Client: This site on Wolbachia large ribosomal subunit protein uL18 sets exposed aromatic rings among small polar side chains, with both kinds of charge around the rim. How does a binder cover the rings while satisfying their polar neighbours?

The target sequence is: MRRLYNFLSNYERRKIRNRKKLNGNFRISLFKSNRHFYAQLIDDTKSITLTSASTLDPKIRDACKSKVNANSVRQVASLMAERLSGVKLDQQIIFDCGAYKYTGVISQFAEVLRNAGLRF

The starting minibinder, 69 residues long, is: SEKEELLKDAIEELKGQIEDLKDLIKELRNVPKSKKKKKRKLRRAIRDLKKMIINQIKLIILLMREIAQ

The two are predicted to dock like this:
Amino acid sequence: MRRLYNFLSNYERRKIRNRKKLNGNFRISLFKSNRHFYAQLIDDTKSITLTSASTLDPKIRDACKSKVNANSVRQVASLMAERLSGVKLDQQIIFDCGAYKYTGVISQFAEVLRNAGLRF
Amino acid sequence: SEKEELLKDAIEELKGQIEDLKDLIKELRNVPKSKKKKKRKLRRAIRDLKKMIINQIKLIILLMREIAQ
């Protein structure tokens, strides 16, 4: 048995497992800090980032007040949905929550995107 | 000019990501040795934010190329 394989944390194993379930060229990647929530649309085949939205965006920054909560995350999602409408998406978008659980603000972000017509 | 506005917004987002990274690194340095779980969480967050910063730079480069066309 390889020693390095046994040192993988539950966090790293969860990230690997979730990544293996993803089948598609486009991925929505998320990160949240204490003050800000970030979302990026990534094209994994071209290794480029097509668009982004966050609580730091000047269009919503004042309304988000440097807090990560349902209100601010829903505003990021609305802005992201608007920017996604300008991108020709001919393949499935994969919602990549990484090691985050699909609850709380993560699920609320996803629901706003689904209500805007995104399928994932 | 629509793409120029998107570029401006993307650069402001990158600046904020860098400030968040600085904050996380400072927080990690101030965590006591006894709080190993908190240190591990911070190291993971720092790594993940670095990846997001790299991806943000890729977006900025793409927008710059599209404006130059």
């Amino acid at each position: 048995m390889r020693r390095l394989y046994n040192f993988l944390s539950n966090y790293e194993r969860r990230k690997i497992r979730n990544r293996k379930k993803l089948n598609g060229n486009f991925r929505i990647s998320l990160f949240k800090s204490n003050r800000h929530f970030y979302a990026q649309l990534i094209d994994d085949t071209k290794s480029i980032t097509l668009t982004s939205a966050s609580t730091l965006d000047p269009k919503i920054r004042d309304a988000c007040k440097s807090k990560v909560n349902a209100n601010s995350v829903r505003q990021v999602a609305s802005l992201m949905a608007e920017r996604l409408s300008g991108v020709k998406l001919d393949q499935q978008i994969i919602f990549d929550c990484g090691a985050y659980k699909y609850t709380g603000v993560i699920s609320q972000f996803a629901e706003v995107l689904r209500n805007a017509g995104l399928r994932f | 000019s629509e793409k120029e506005e998107l570029l401006k917004d993307a650069i402001e987002e990158l600046k904020g990501q860098i400030e968040d990274l600085k904050d996380l690194i400072k927080e990690l340095r101030n965590v006591p040795k006894s709080k190993k779980k908190k240190k591990r969480k911070l190291r993971r967050a720092i790594r993940d934010l670095k990846k997001m910063i790299i991806n943000q730079i890729k977006l900025i480069i793409l927008l710059m190329r599209e404006i130059a066309q």

Consultant: All the structures and binding effects here are predictions, not measurements. Two binder helices lie across the target's strands. On the first, Glu13 hydrogen-bonds to target Ser52 and Ser54, while Asp20 and Asp23 pair with target Arg35. On the second, Leu49 and Met52 cover target Phe31, and Met52 also reaches target Tyr38. Each step starts from the best design so far and is compared with it.

Client: Is the D48T variant a stronger or weaker binder than the starting design?

Consultant: Much weaker, by prediction. Binder Asp48, on the second helix, forms a salt bridge with target Lys15, hydrogen-bonds to Tyr11 and rests against Phe31. With threonine, the binder has no reliable placement, so losing the carboxylate is only a possible cause.

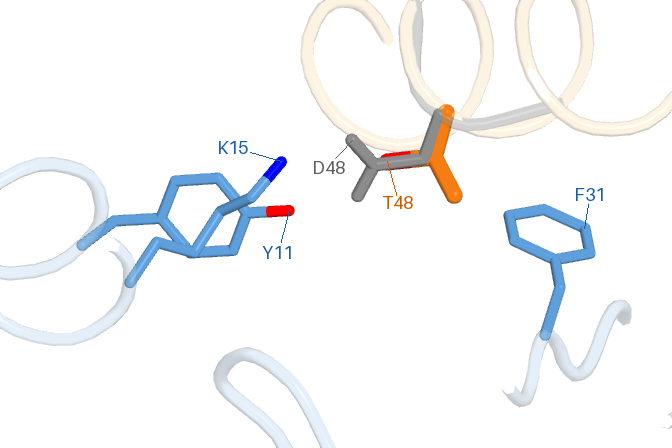
D48T is overlaid on the earlier pose near target Tyr11, Lys15 and Phe31, with the old side chain gray, the new one orange and target residues blue. The close-ups each come from a single predicted structure, whose polar contacts are dashed; the discussion ignores those that don't recur across predictions.

Client: Where does D48V stand relative to the starting design?

Consultant: Far behind in predicted binding, again without a dependable pose. Valine and threonine both lack the charge and branch close to the backbone, which helices tend to dislike. Either feature could matter.

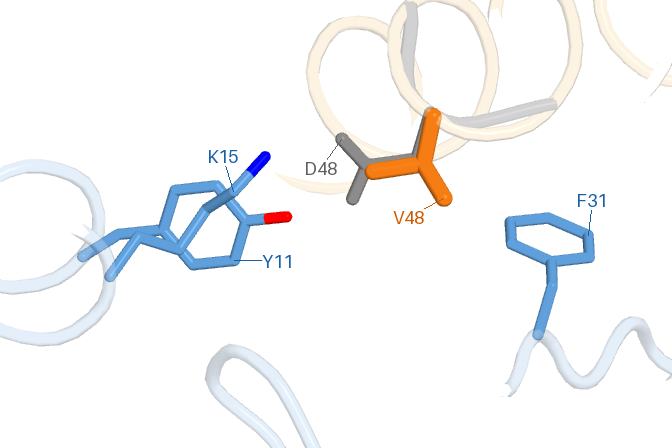
D48V is overlaid on the earlier pose near target Tyr11, Lys15 and Phe31.

Client: Would G16L with M52S leave it binding any differently?

Consultant: Yes, much more weakly in the prediction. Binder Gly16 sits just within reach of target Tyr38 and Leu56, while binder Met52 lies on target Leu30, Phe31, Tyr38 and Gln40. Leucine may crowd the first helix and serine may uncover the central patch, but the pose is uncertain and the effects are inseparable.

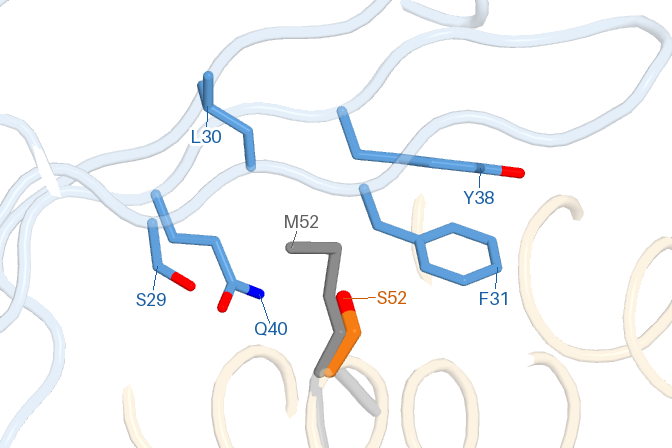
M52S is overlaid on the earlier pose near target Leu30, Phe31, Tyr38 and Gln40.

Client: I wonder whether R47K with K58Q makes it a weaker binder.

Consultant: Yes, a much weaker one is predicted. Binder Arg47 sits near the like charge of target Lys15, and binder Lys58 hydrogen-bonds to the backbone of target Ser47. Neither new residue keeps a stable contact, the binder shifts, and its Glu13 stops packing against target Ser54. Even mild replacements can have distant effects.

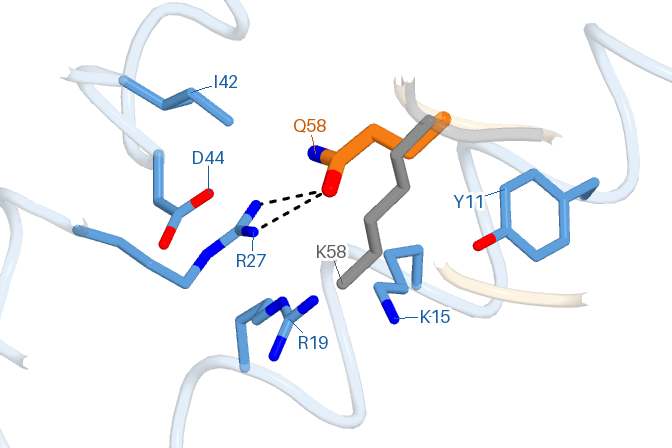
K58Q is shown with the old binder overlaid on the new pose, alongside target Lys15, Arg27, Ile42 and Asp44.

Client: Would D9V with D20V strengthen the grip?

Consultant: No, the modelled grip weakens greatly. Binder Val9 still lies against target Asp57 and Pro58 but loses the salt bridge to Arg83. Binder Val20 gives up hydrogen bonds to target Ser33 and Tyr38, and target Arg35 loses both acidic partners. Dismantling this polar network along the first helix plausibly explains the drop.

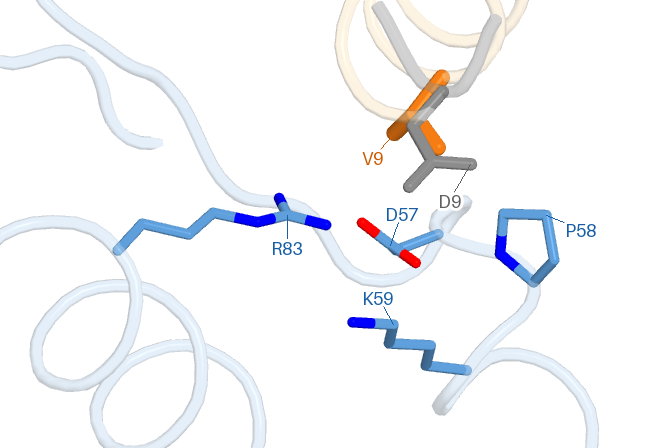
D9V is shown with target Asp57, Pro58, Lys59 and Arg83.

Client: Is the variant with L24Y and K51E stronger or weaker?

Consultant: Stronger, as computed, so both replacements carry forward. Binder Leu24 only grazes target Phe31, whereas Tyr24 packs against Phe31 and Ser33 and hydrogen-bonds to the Asn34 backbone. Binder Glu51 has no lasting contact, but the replacement removes a positive charge near target Lys15. Better coverage, less repulsion or both could be responsible.

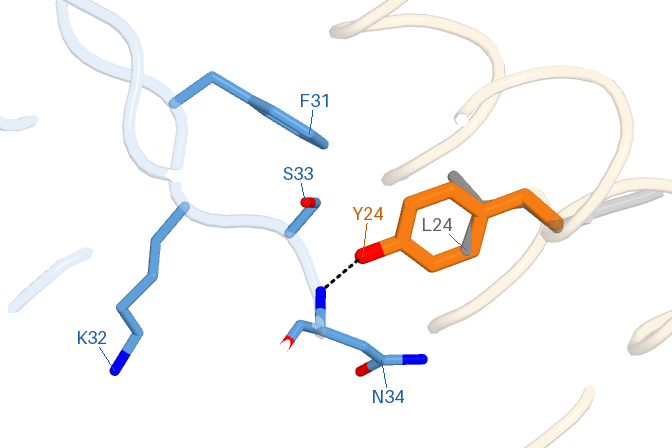
L24Y is shown with target Phe31, Lys32, Ser33 and Asn34.

Client: Where does E13R with L49H stand against the best design so far?

Consultant: Behind it in predicted binding. Binder Arg13 gains a salt bridge to target Asp57 but loses the hydrogen bonds to Ser54 and brings positive charge near Arg83. That target arginine also parts from binder Leu6 and Asp9. Binder His49 keeps leucine's contacts with target Phe31 and Tyr38, so the charge reversal is the more visible suspect, though it isn't isolated.

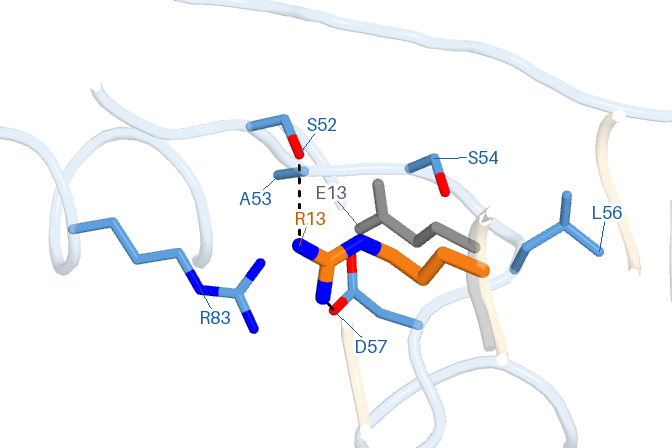
E13R is shown with target Ser52, Ser54, Asp57 and Arg83.

Client: Would M52F leave it binding any differently?

Consultant: Yes, more strongly by prediction, and it is kept. Binder Phe52 retains methionine's contacts, including the backbone hydrogen bond to target Gln40, and adds target Ser29 and Ala39. A broad, rigid ring seems to suit the strand surface beside target Phe31 and Tyr38.

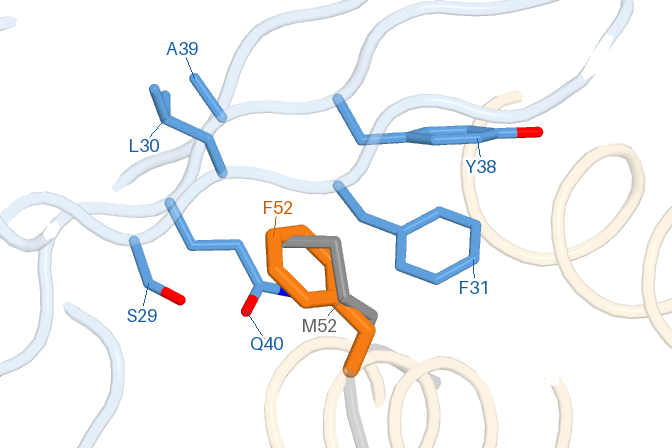
M52F is shown with target Ser29, Leu30, Phe31, Tyr38, Ala39 and Gln40.

Client: Does F52Q with Q56T make it a weaker binder?

Consultant: Yes, far weaker in the prediction. The pair removes the binder's central ring along with Gln56, which hydrogen-bonds to target Gln40 and Ser52. Threonine may be too short to do that job, but no trustworthy pose emerges to show what happens.

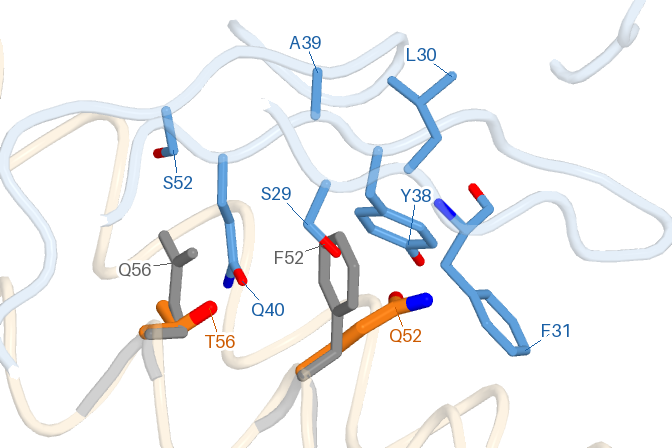
F52Q and Q56T are overlaid on the earlier pose near target Phe31, Tyr38, Gln40 and Ser52.

Client: Would D9Y with Q17F strengthen the grip?

Consultant: No, it is expected to weaken. Binder Tyr9 trades the salt bridge with target Arg83 for packing against Pro58 and Lys59. Binder Phe17 touches target Tyr38 and Leu56, but the backbone hydrogen bonds from binder positions 16 and 17 to that tyrosine disappear. The added aromatic surface apparently fails to repay the polar losses.

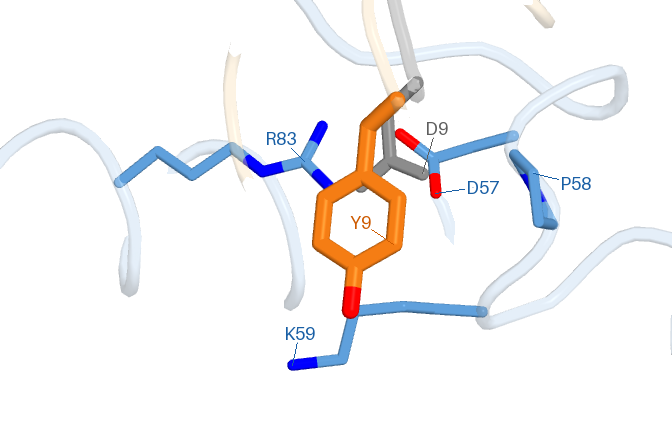
D9Y is shown with target Asp57, Pro58, Lys59 and Arg83.

Client: Is the variant with D23S and F52Y stronger or weaker?

Consultant: Weaker, as modelled. Binder Ser23 loses the salt bridge to target Arg35. Binder Tyr52 adds hydrogen bonds to the backbone of target Ala39 and Gln40 but leaves Ser29 and Leu30, and the first helix loses its backbone bonds to target Tyr38. Either replacement could carry the cost.

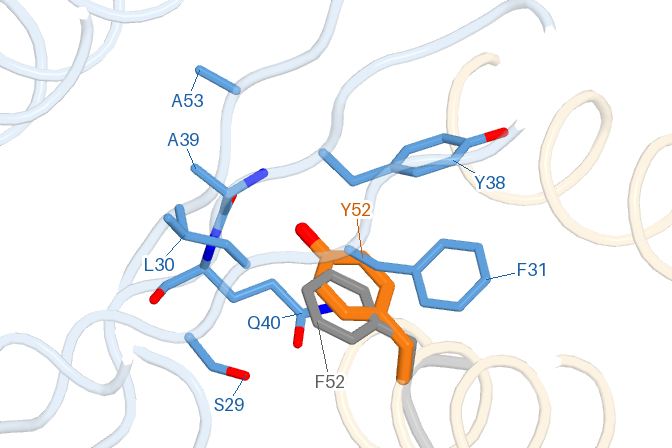
F52Y is shown with target Ser29, Leu30, Phe31, Tyr38, Ala39 and Gln40.

Client: Where does L49T stand against the best design so far?

Consultant: Behind it in computed binding. Binder Thr49 still touches target Phe31, as leucine does. However, binder Tyr24 loses that ring and binder Phe52 loses target Ala39, which may reflect looser packing nearby.

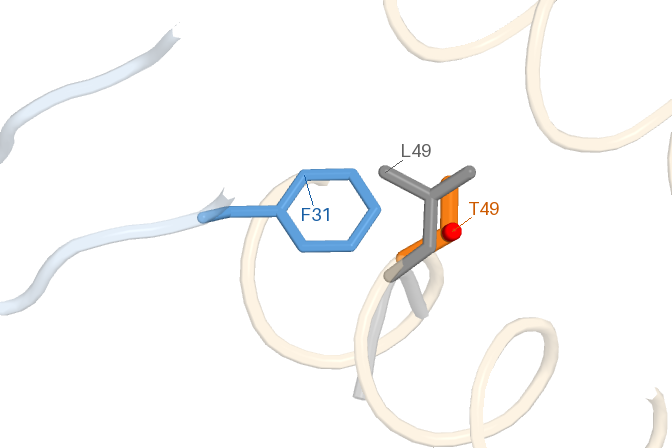
L49T is shown beside target Phe31, with the old binder overlaid on the new pose.

Client: Would K58R with L59N leave it binding any differently?

Consultant: Yes, much more weakly, the prediction says. Binder Leu59 spans the target strand from Thr49 to Ser52, while asparagine reaches only Thr49. Binder Arg58 loses lysine's hydrogen bonds to target Ser47, and binder Gln56 loses its bond to target Gln40. Together the replacements seem to loosen this end of the second helix.

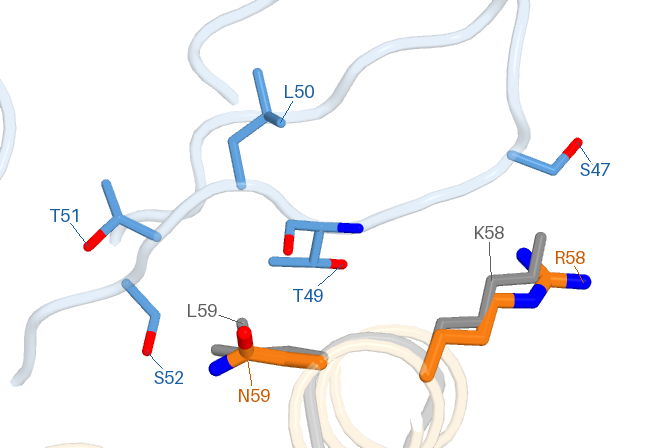
L59N and K58R are shown with target Ser47, Thr49, Leu50, Thr51 and Ser52.

Client: I wonder whether Q17M makes it a weaker binder.

Consultant: Not weaker, just about equivalent by prediction, so Gln17 stays. Binder Met17 still lies against target Tyr38, though the backbone hydrogen bonds to that residue go. Gains elsewhere, including a salt bridge from binder Glu5 to target Lys59, may compensate.

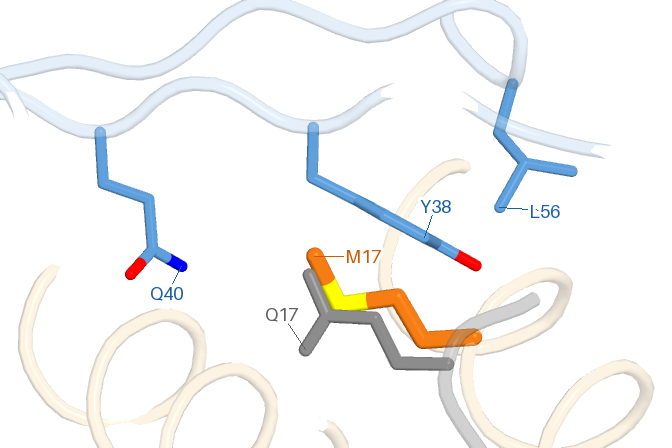
Q17M is shown with target Tyr38, Gln40 and Leu56.

Client: Would L49N strengthen the grip?

Consultant: No, predicted binding stays roughly where it is, and Leu49 remains. Binder Asn49 touches target Phe31, while binder Tyr24 loses that contact just as with threonine. That loss alone therefore cannot explain threonine's result. Its branching may suit the helix less well, but the contacts don't settle it.

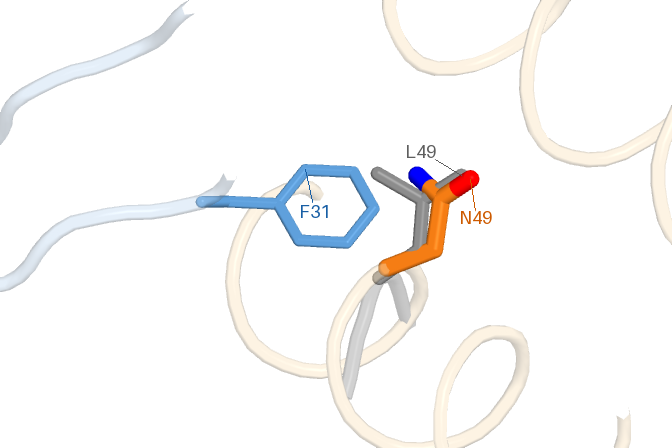
L49N is shown with target Phe31.

Client: Is the F52N variant stronger or weaker?

Consultant: Neither, it is computed to be about on par, and Phe52 stays. Binder Asn52 keeps only the packing against target Tyr38 and the backbone hydrogen bond to Gln40. New contacts appear elsewhere, such as binder Glu5 with target Lys59, but don't clearly explain why shedding so much packing is tolerated. A ring here is evidently not essential.

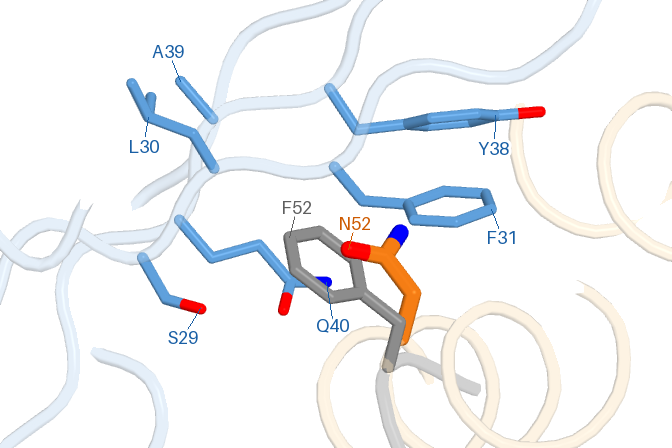
F52N is shown with target Ser29, Leu30, Phe31, Tyr38, Ala39 and Gln40.

Client: Where does D48G with F52Y stand?

Consultant: Behind the best design so far in predicted binding. In that design, binder Asp48 simply rests on target Phe31, which glycine hardly reaches. Binder Tyr52 bonds to the backbone of target Ala39 but leaves Ser29, Leu30 and Phe31. Uncovering that patch or making the helix more flexible could hurt, and tyrosine's own share remains unknown.

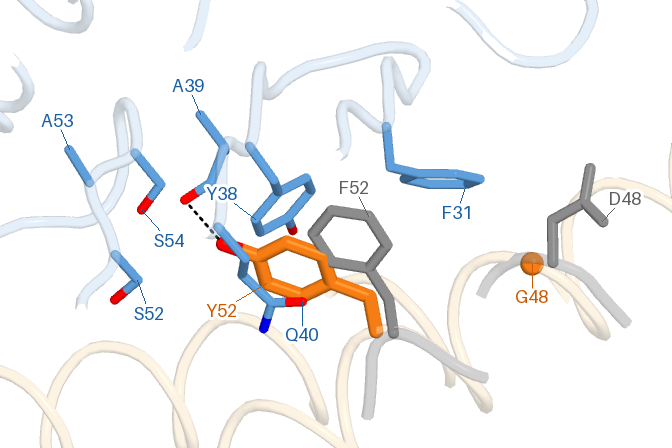
F52Y and D48G are shown with target Phe31, Tyr38, Ala39 and Gln40.

Client: Would Q17M with A45K leave it binding any differently?

Consultant: No, essentially no differently as modelled, and neither is kept. Binder Met17 preserves glutamine's contacts with target Tyr38. Binder Ala45 only brushes target Phe31, while lysine reaches the backbone of target Lys32. That hydrogen bond may earn little because it competes with water.

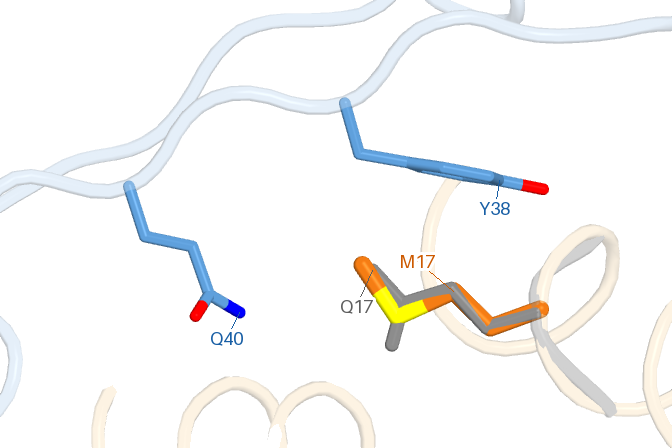
Q17M is shown with target Tyr38 and Gln40.

Client: Does D9A with E13T make it a weaker binder?

Consultant: Not weaker; it is predicted to be stronger, in fact, and both are kept. Binder Asp9 and Glu13 each pair with target Arg83 but also sit near the negative Asp57. Binder Ala9 makes little contact, while Thr13 packs against target Tyr38 and Ser54 and hydrogen-bonds to the latter. Less repulsion and a compact polar fit may outweigh the lost salt bridges, though neither replacement can be credited alone.

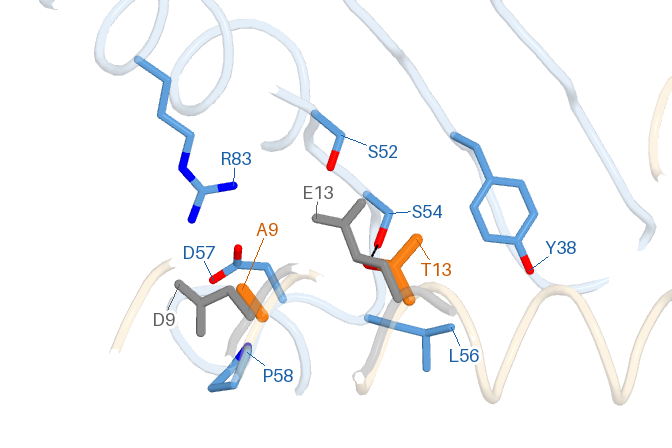
E13T and D9A are shown with target Tyr38, Ser54, Asp57 and Arg83.

Client: Which design is best overall?

Consultant: The one carrying D9A, E13T, L24Y, K51E and M52F. Its predicted binding is far better than the starting design's, and its interface is modelled with confidence.

Its sequence is: SEKEELLKAAIETLKGQIEDLKDYIKELRNVPKSKKKKKRKLRRAIRDLKEFIINQIKLIILLMREIAQ

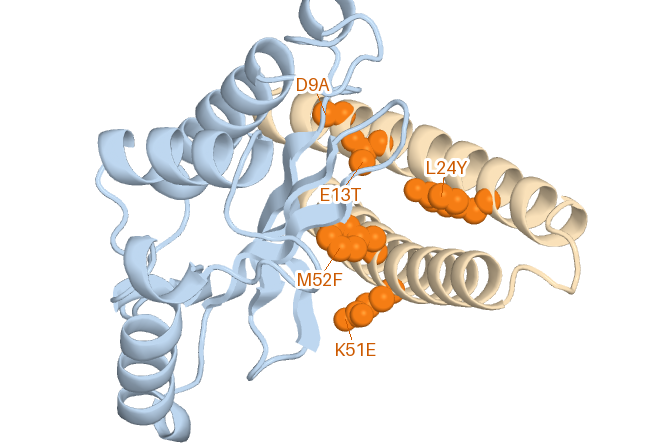
The whole final complex shows the target in pale blue and the binder in pale orange, with side chains that differ from the start as orange spheres.

Client: What does this target want from a binder?

Consultant: The predictions favor covering target Phe31 and Tyr38, here with binder Tyr24, Asp48, Leu49 and Phe52. Phenylalanine improves on methionine at position 52, yet asparagine is tolerated there and at 49, so hydrophobic bulk is not the only solution. Binder position 17 accepts glutamine or methionine against target Tyr38.

Around that centre, they favor keeping binder Asp20 and Asp23 facing target Arg35, binder Gln56 bonding to target Gln40 and Ser52, binder Lys58 reaching target Ser47, and the nonpolar binder Leu59 on the neighbouring strand. Near target Asp57, they prefer the small, neutral binder pair Ala9 and Thr13, and near target Lys15, binder glutamate over lysine at 51. All these outer preferences rest on paired replacements.

They argue against threonine or valine at binder position 48 and threonine at 49. Less directly, they disfavor arginine at 13, tyrosine at 52, leucine at 16 combined with serine at 52, and trading the first helix's polar network for hydrophobic side chains.